Interviewer: What is the target, and where does the binder sit?

Designer: It is a nucleotidyltransferase domain-containing protein from a Thermoproteota archaeon, possibly just one domain of it. The site spans a helix with exposed hydrophobic side chains, a short strand and the neighbouring loops. All structures and binding outcomes here are computer predictions, not measurements.

Interviewer: The target sequence is: MEDIIKPLSSRKEVLFAFLFGSAARGEASSLSDVDIGVFLDPSLSEEDMLEVLMEIASQLKVGIKGDLVLLNKASPSLAFEVIRGRALVVRDERALKEFVHRTLKIYHDRRHYDLRWARRILSR

The starting design, a 67-residue minibinder, is: MSKEEIKELKKEKRALLREYLDRQNAFSNSGHPPSEEDLENYRSEQLKIYRKIIELAAMIKKAKEEQ

Structure prediction before any mutation:
């Protein structure tokens, strides 16, 4: 776990990060089954966000078989799945609360389609 | 490795990462539940892209250390 948290918490660009999917439910057997979502400073340009995400990806060992999600660019259904997990890093609680509120509001408008998908992804 | 070659590797890595993220969103927004085969194919392809990103990142890091 520290091999995941430290690369995320050491970067001021990471406002918050989540563990989700099977690992958040205690079902993952190794780092290779880990799903991670990160939310980066929204003042960054898209190119800078991708560069920071690439640096994070290189610091996480190659054994991650799950997803690495950029929450700034995630669809509402994907964002909802990620925030149902476990927060690993919270540098900016206000940003997190705003994101969760916005995600839940948008998700309720599209709930029918996204719930079927979320349930199948979470059961694997 | 030249500065130009490093710049091309960075562009390739960025393009792969954009593809990786686009595929996540598309998979989550398909509108119907995936088959077990679809999910396995999705995860297999995502892992291939992720491994290429990590490989490129390692190559770039090594090249920068040599400059």
């Amino acid at each position: 776990m520290e091999d995941i948290i430290k690369p995320l918490s050491s970067r001021k660009e990471v406002l918050f990060a989540f563990l989700f999917g099977s690992a958040a439910r205690g079902e993952a057997s190794s780092l290779s089954d880990v799903d991670i979502g990160v939310f980066l400073d929204p003042s960054l340009s898209e190119e800078d966000m991708l560069e920071v995400l690439m640096e994070i990806a290189s610091q996480l060992k190659v054994g991650i078989k799950g997803d690495l999600v950029l929450l700034n660019k995630a669809s509402p259904s994907l964002a909802f799945e990620v925030i149902r997990g476990r927060a690993l890093v919270v540098r900016d609680e206000r940003a997190l609360k705003e994101f969760v509120h916005r995600t839940l509001k948008i998700y309720h408008d599209r709930r029918h389609y996204d719930l079927r998908w979320a349930r199948r992804i979470l059961s694997r | 490795m030249s500065k130009e070659e490093i710049k091309e590797l960075k562009k390739e890595k960025r393009a792969l990462l954009r593809e990786y993220l686009d595929r996540q969103n598309a998979f989550s927004n398909s509108g119907h539940p995936p088959s077990e085969e679809d999910l396995e194919n999705y995860r297999s392809e995502q892992l291939k892209i992720y491994r290429k990103i990590i490989e490129l990142a390692a190559m770039i890091k090594k090249a920068k250390e040599e400059q």

How do they meet?

Designer: Through two binder helices. On the first, Leu17 and Leu21 cover a hydrophobic patch around target Leu53, while Tyr20, Gln24 and Asn25 hydrogen-bond to target backbone. On the second, Tyr42 bonds to target Asp67, and Arg43 forms a salt bridge with target Asp35. This design is our reference until a mutant outperforms it.

Interviewer: Consider p.Gln24Met in the binder. Does it raise, lower or preserve binding?

Designer: It is predicted to lower it sharply. Gln24, on the first helix, lies against target Asp67 and Val69 and hydrogen-bonds to the backbone of Leu68. With methionine, no reliable docking emerges. It has similar reach but no amide, so the lost backbone bond is a plausible cause.

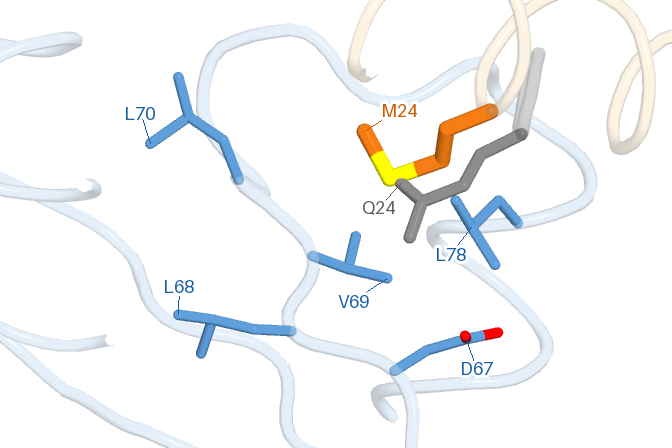
The p.Gln24Met swap near target Asp67, Leu68 and Val69, with the old side chain gray, the new one orange and target residues blue. Here and below, any dashes link polar atoms that lie close in one sampled model; the text goes by what most predictions agree on, which may be fewer bonds.

Interviewer: What does p.Ser28Asn do to complex formation?

Designer: It is predicted to disfavour it strongly. Ser28, late in the first helix, hydrogen-bonds to target Ser75 and Ser77 and touches Leu78. The mutant has no trustworthy placement on the target. Asparagine is polar too, but its bonding groups may point the wrong way.

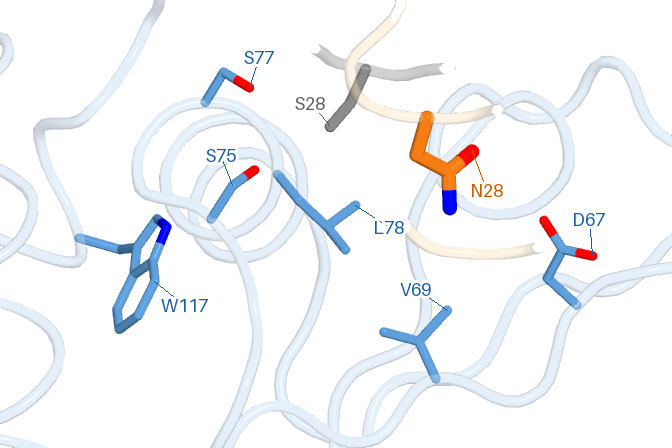
The p.Ser28Asn swap beside target Ser75, Ser77 and Leu78.

Interviewer: Is binding preserved in the p.Ile54Val mutant?

Designer: Yes, essentially preserved in the prediction. Ile54, on the second helix, rests against target Ala57. The shorter valine makes no consistent contact, so that touch seems to contribute little in this pose. The reference keeps isoleucine.

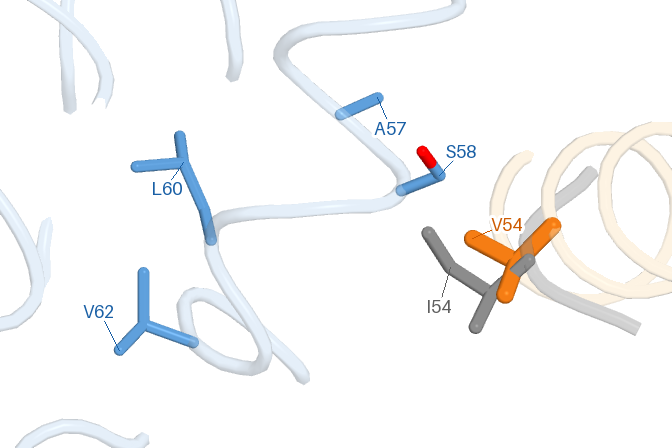
The p.Ile54Val swap with target Ala57 and Ser58.

Interviewer: Does the binder bind better with p.Arg14Asp?

Designer: No, the prediction is far worse. Arg14, on the first helix, leans on target Met54, and with aspartate the complex is no longer modelled with confidence. A short acid loses that reach and may be repelled by nearby target Glu51.

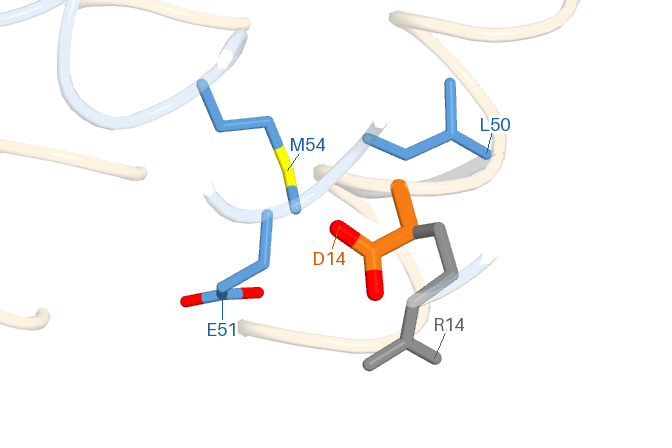
The p.Arg14Asp mutant laid onto the earlier design's pose, with target Leu50, Glu51 and Met54.

Interviewer: Can you tell me whether p.Ser28Glu damages the interface?

Designer: Yes, predicted binding suffers badly. Serine's bonds to target Ser75 and Ser77 give way to a complex with no dependable arrangement. A negative charge may be unwelcome beside target Leu78, though charge cannot explain the asparagine result.

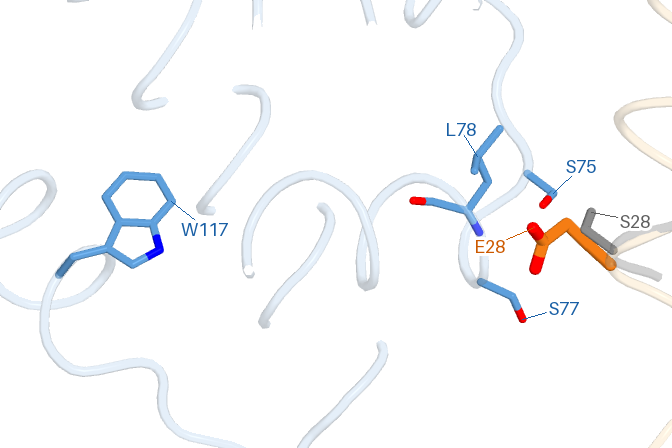
The p.Ser28Glu swap near target Ser75, Ser77 and Leu78.

Interviewer: Consider p.Gln24Ile/p.Ser28Tyr/p.Gly31Trp/p.Pro33Asp. Does it raise, lower or preserve binding?

Designer: It lowers predicted binding. Gln24 and Ser28 both hydrogen-bond to the target in the reference, whereas Gly31 and Pro33 sit in the binder's loop without lasting contacts. The mutant's docking is uncertain. Losing the amide at 24 is again a suspect, but no single swap can be blamed. We still have the starting design as reference.

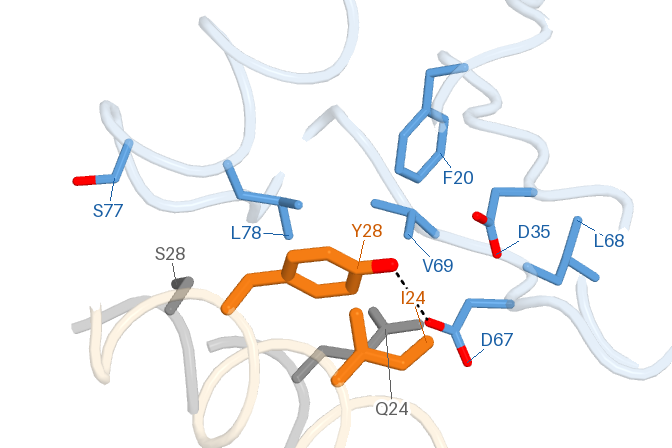
The p.Ser28Tyr and p.Gln24Ile swaps with target Asp67, Val69, Ser77 and Leu78.

Interviewer: What do you expect of p.Ser28His for complex formation?

Designer: Complex formation is predicted to be favoured, and this mutant becomes the reference. Histidine keeps the contact with target Leu78 and exchanges serine's partners for hydrogen bonds to target Asp67 and Glu81. Binder Gln24 gains contacts with Asp67 and Leu78, while binder Asn29 loses its bond to target Ser75. A compact ring that donates hydrogen bonds may suit those acids in a way asparagine's geometry and glutamate's charge do not.

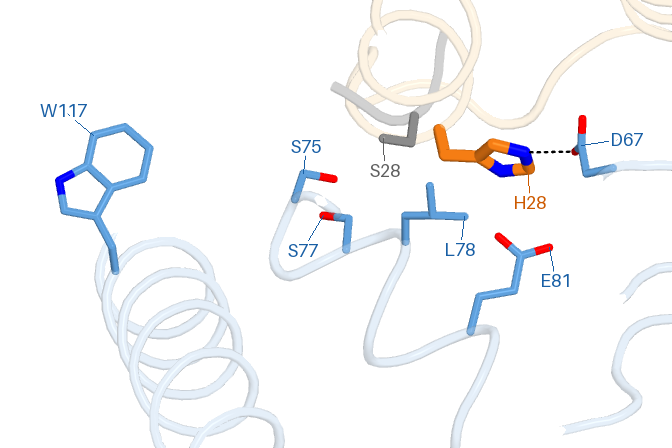
The p.Ser28His swap among target Asp67, Leu78 and Glu81.

Interviewer: Is binding preserved when p.Tyr50Arg is added?

Designer: Preserved and greatly improved, by prediction. Tyr50, on the second helix, touches target Ala57 and bonds to its backbone. Arginine instead lies along target Met54 and Leu68 and hydrogen-bonds to the backbone of Ile64 and Gly66. Its long stem can cover hydrophobic surface while its tip donates to backbone carbonyls, which probably explains the gain.

The pose shifts too. Binder Tyr20 now meets target Met54, which binder Lys13 and Leu17 leave, and Leu17 and Leu21 pick up target Glu51 and Glu46 respectively. The reference now carries His28 and Arg50.

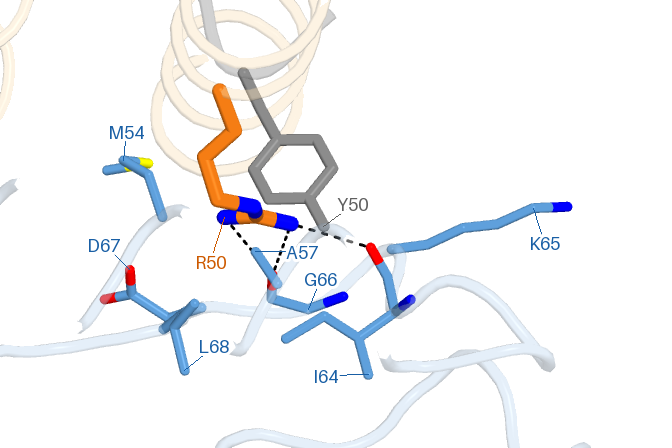
The p.Tyr50Arg swap with target Met54, Ile64, Gly66 and Leu68.

Interviewer: Does the binder bind better with p.Ile54Phe?

Designer: No, it is predicted to bind much worse. In the new pose, Ile54 sits against target Ala57 and Ser58. Phenylalanine keeps both and adds target Met54, but the first helix's contacts rearrange, with Gln24 losing its bond to target Leu70's backbone. The ring may be too bulky for this arrangement, despite touching more of the target.

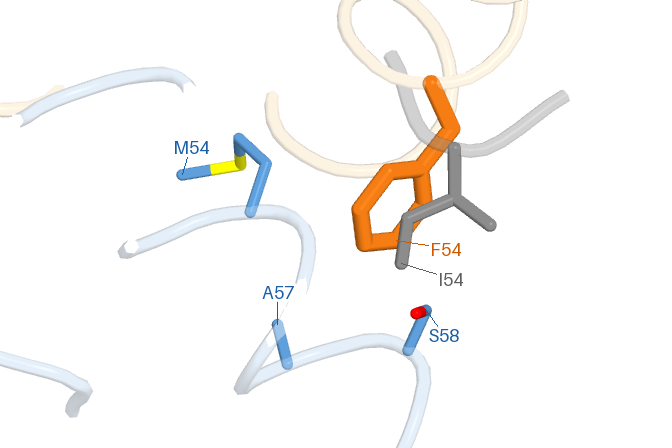
The p.Ile54Phe swap beside target Met54, Ala57 and Ser58.

Interviewer: Does p.Ile54Glu damage the interface?

Designer: Yes, binding is expected to suffer heavily. Glutamate does not hold isoleucine's contacts with target Ala57 and Ser58, the pose moves, and binder Tyr20 comes off target Met54. This spot seems to prefer a modest nonpolar side chain. Valine fits that idea, though its result comes from the earlier pose.

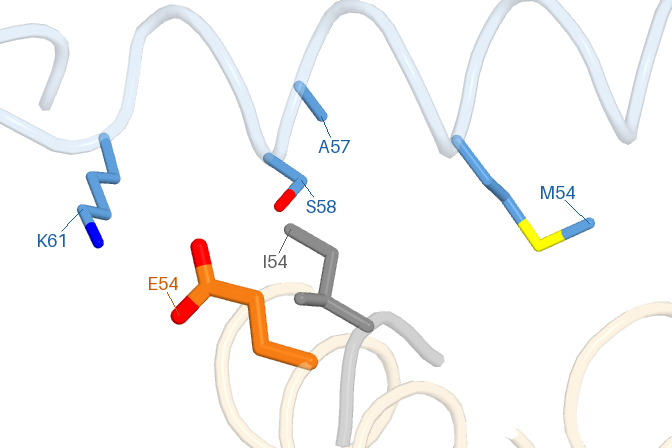
The p.Ile54Glu swap near target Ala57, Ser58 and Lys61.

Interviewer: Consider p.Arg50Leu. Does binding rise, fall or hold?

Designer: It falls steeply in the prediction. Leucine only grazes target Ala57, giving up arginine's contacts with Met54 and Leu68 and its bonds to the backbone of Ile64 and Gly66. The binder shifts as well. Hydrophobicity alone appears insufficient without the length and the hydrogen-bonding tip.

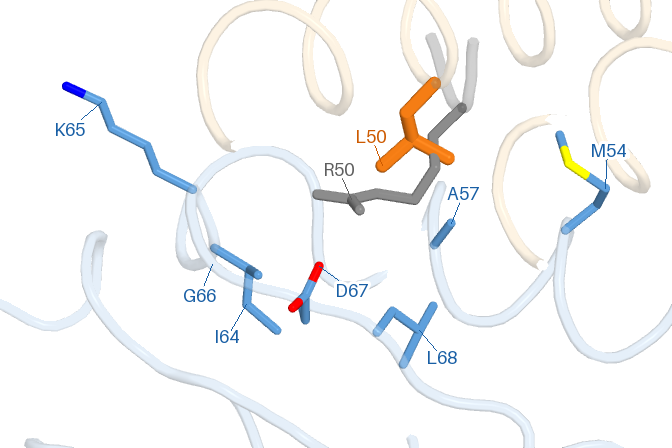
The p.Arg50Leu swap with target Met54, Ala57, Ile64 and Gly66.

Interviewer: How does p.Gln24Gly/p.Asn29Ser/p.Leu47Tyr/p.Arg50Asn affect complex formation?

Designer: It is predicted to be strongly disfavoured. Gly24 loses glutamine's contacts with target Val69, Leu70 and Leu78, Asn50 keeps none of arginine's, and the pose changes. Ser29 gains a hydrogen bond to target Ser75, and Tyr47, on the second helix, lies against target Lys65 as leucine does. The losses at 24 and 50 are the likeliest causes, but their effects cannot be separated.

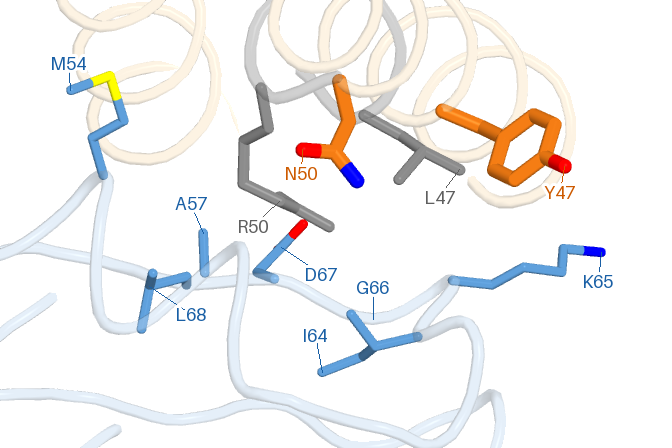
The p.Arg50Asn and p.Leu47Tyr swaps near target Ile64, Lys65 and Gly66.

Interviewer: Is binding preserved with p.Asn29Gly?

Designer: No, predicted binding is reduced. Asn29, at the end of the first helix, only brushes target Ser75, and glycine only brushes Ser77, which hardly explains the drop. Glycine may loosen the helix, and further along it Arg14, Leu17 and Leu21 do lose contacts with target Glu47, Glu51 and Glu46.

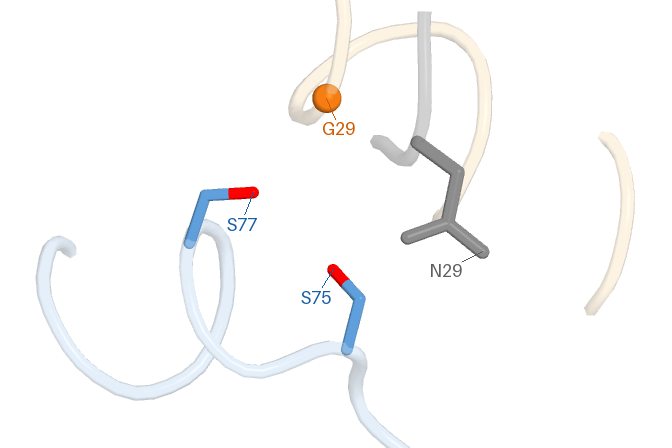
The p.Asn29Gly swap with target Ser75 and Ser77.

Interviewer: Does the binder bind better with p.Asn29Asp?

Designer: No, about the same in the prediction. Aspartate settles against target Ser75, which asparagine just skims. The two have nearly the same shape, and the charge seems tolerated at this edge. Asn29 stays in the reference.

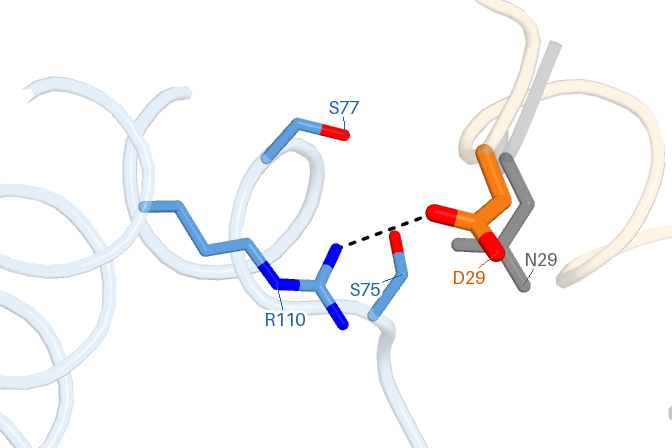
The p.Asn29Asp swap near target Ser75, Ser77 and Arg110.

Interviewer: Can you tell me whether p.Leu17Val harms the interface?

Designer: Yes, predicted binding suffers greatly. Leu17, midway along the first helix, spans target Leu50 and Glu51, while valine reaches only Leu50. Binder Arg14 and Leu21 lose contacts too. Valine is shorter and less suited to helices, and either property could weaken this patch.

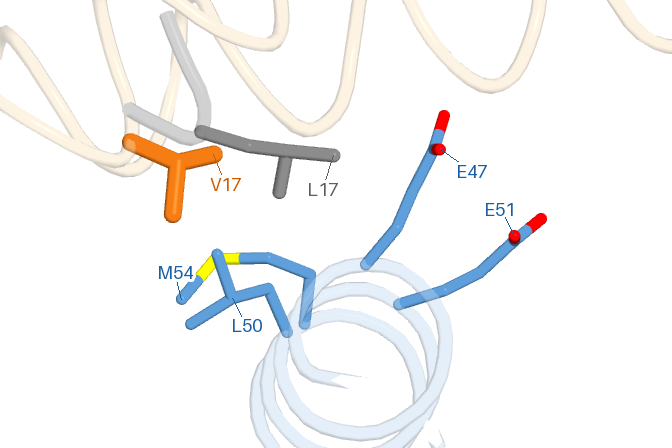
The p.Leu17Val swap facing target Leu50, Glu51 and Met54.

Interviewer: Consider p.Lys7Glu/p.Leu17Met/p.Asn25Gln/p.Ile53Val. Does it raise, lower or preserve binding?

Designer: It raises predicted binding, making this mutant the reference. Met17 keeps leucine's contacts with target Leu50 and Glu51 and extends to Met54. On the same helix, Gln25 hydrogen-bonds to the backbone of target Lys73, where asparagine makes only glancing contact. Val53, on the second helix, touches target Met54 as isoleucine does, and position 7 has no regular target contact either way. The longer side chains at 17 and 25 may help, but neither is assessed alone.

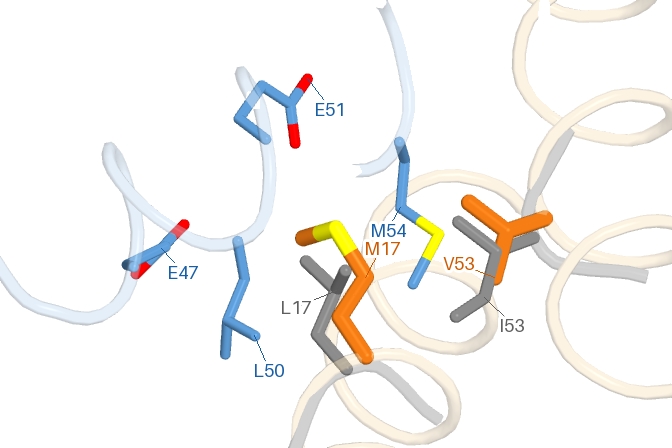
The p.Leu17Met and p.Ile53Val swaps with target Leu50, Glu51 and Met54.

Interviewer: Which design is best overall?

Designer: That one, carrying p.Lys7Glu/p.Leu17Met/p.Asn25Gln/p.Ser28His/p.Tyr50Arg/p.Ile53Val. It is predicted to bind far better than the start, with a confidently modelled interface. Its sequence is: MSKEEIEELKKEKRALMREYLDRQQAFHNSGHPPSEEDLENYRSEQLKIRRKVIELAAMIKKAKEEQ

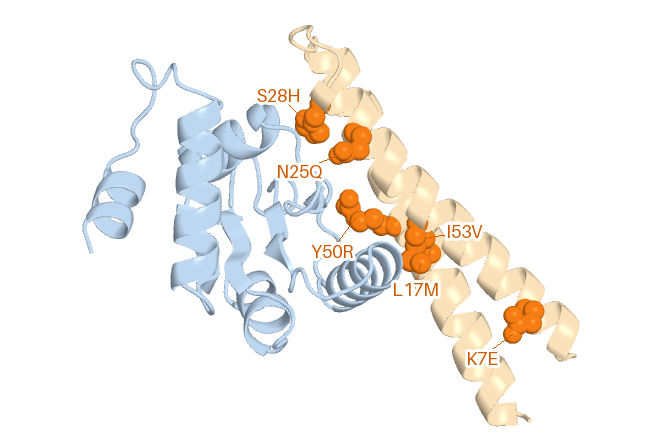
The whole final complex, with the target pale blue, the binder pale orange and side chains that differ from the start as orange spheres.

Interviewer: So what does this target want from a binder?

Designer: The predictions favour hydrophobic cover for its helix and hydrogen bonds to its exposed backbone. Arginine at binder position 50 supplies both. Position 17 suits leucine or methionine over target Leu50, supported by Tyr20 and Leu21, and position 54 suits a modest aliphatic side chain against target Ala57.

Glutamine is favoured at 24, bonding to the target's strand, and histidine at 28, against target Leu78. In the final model, His28 bonds to target Ser75 and Ser77 through backbone, and its links to Asp67 and Glu81 are absent, so those may not be essential. Binder Lys13, Arg18 and Arg43 pair with target Glu51, Glu46 and Asp35, although their individual worth is untested.

The predictions argue against acids at binder positions 14, 28 and 54, asparagine at 28, phenylalanine at 54, valine at 17, glycine at 29, and giving up either the amide at 24 or the long, hydrogen-bonding side chain at 50.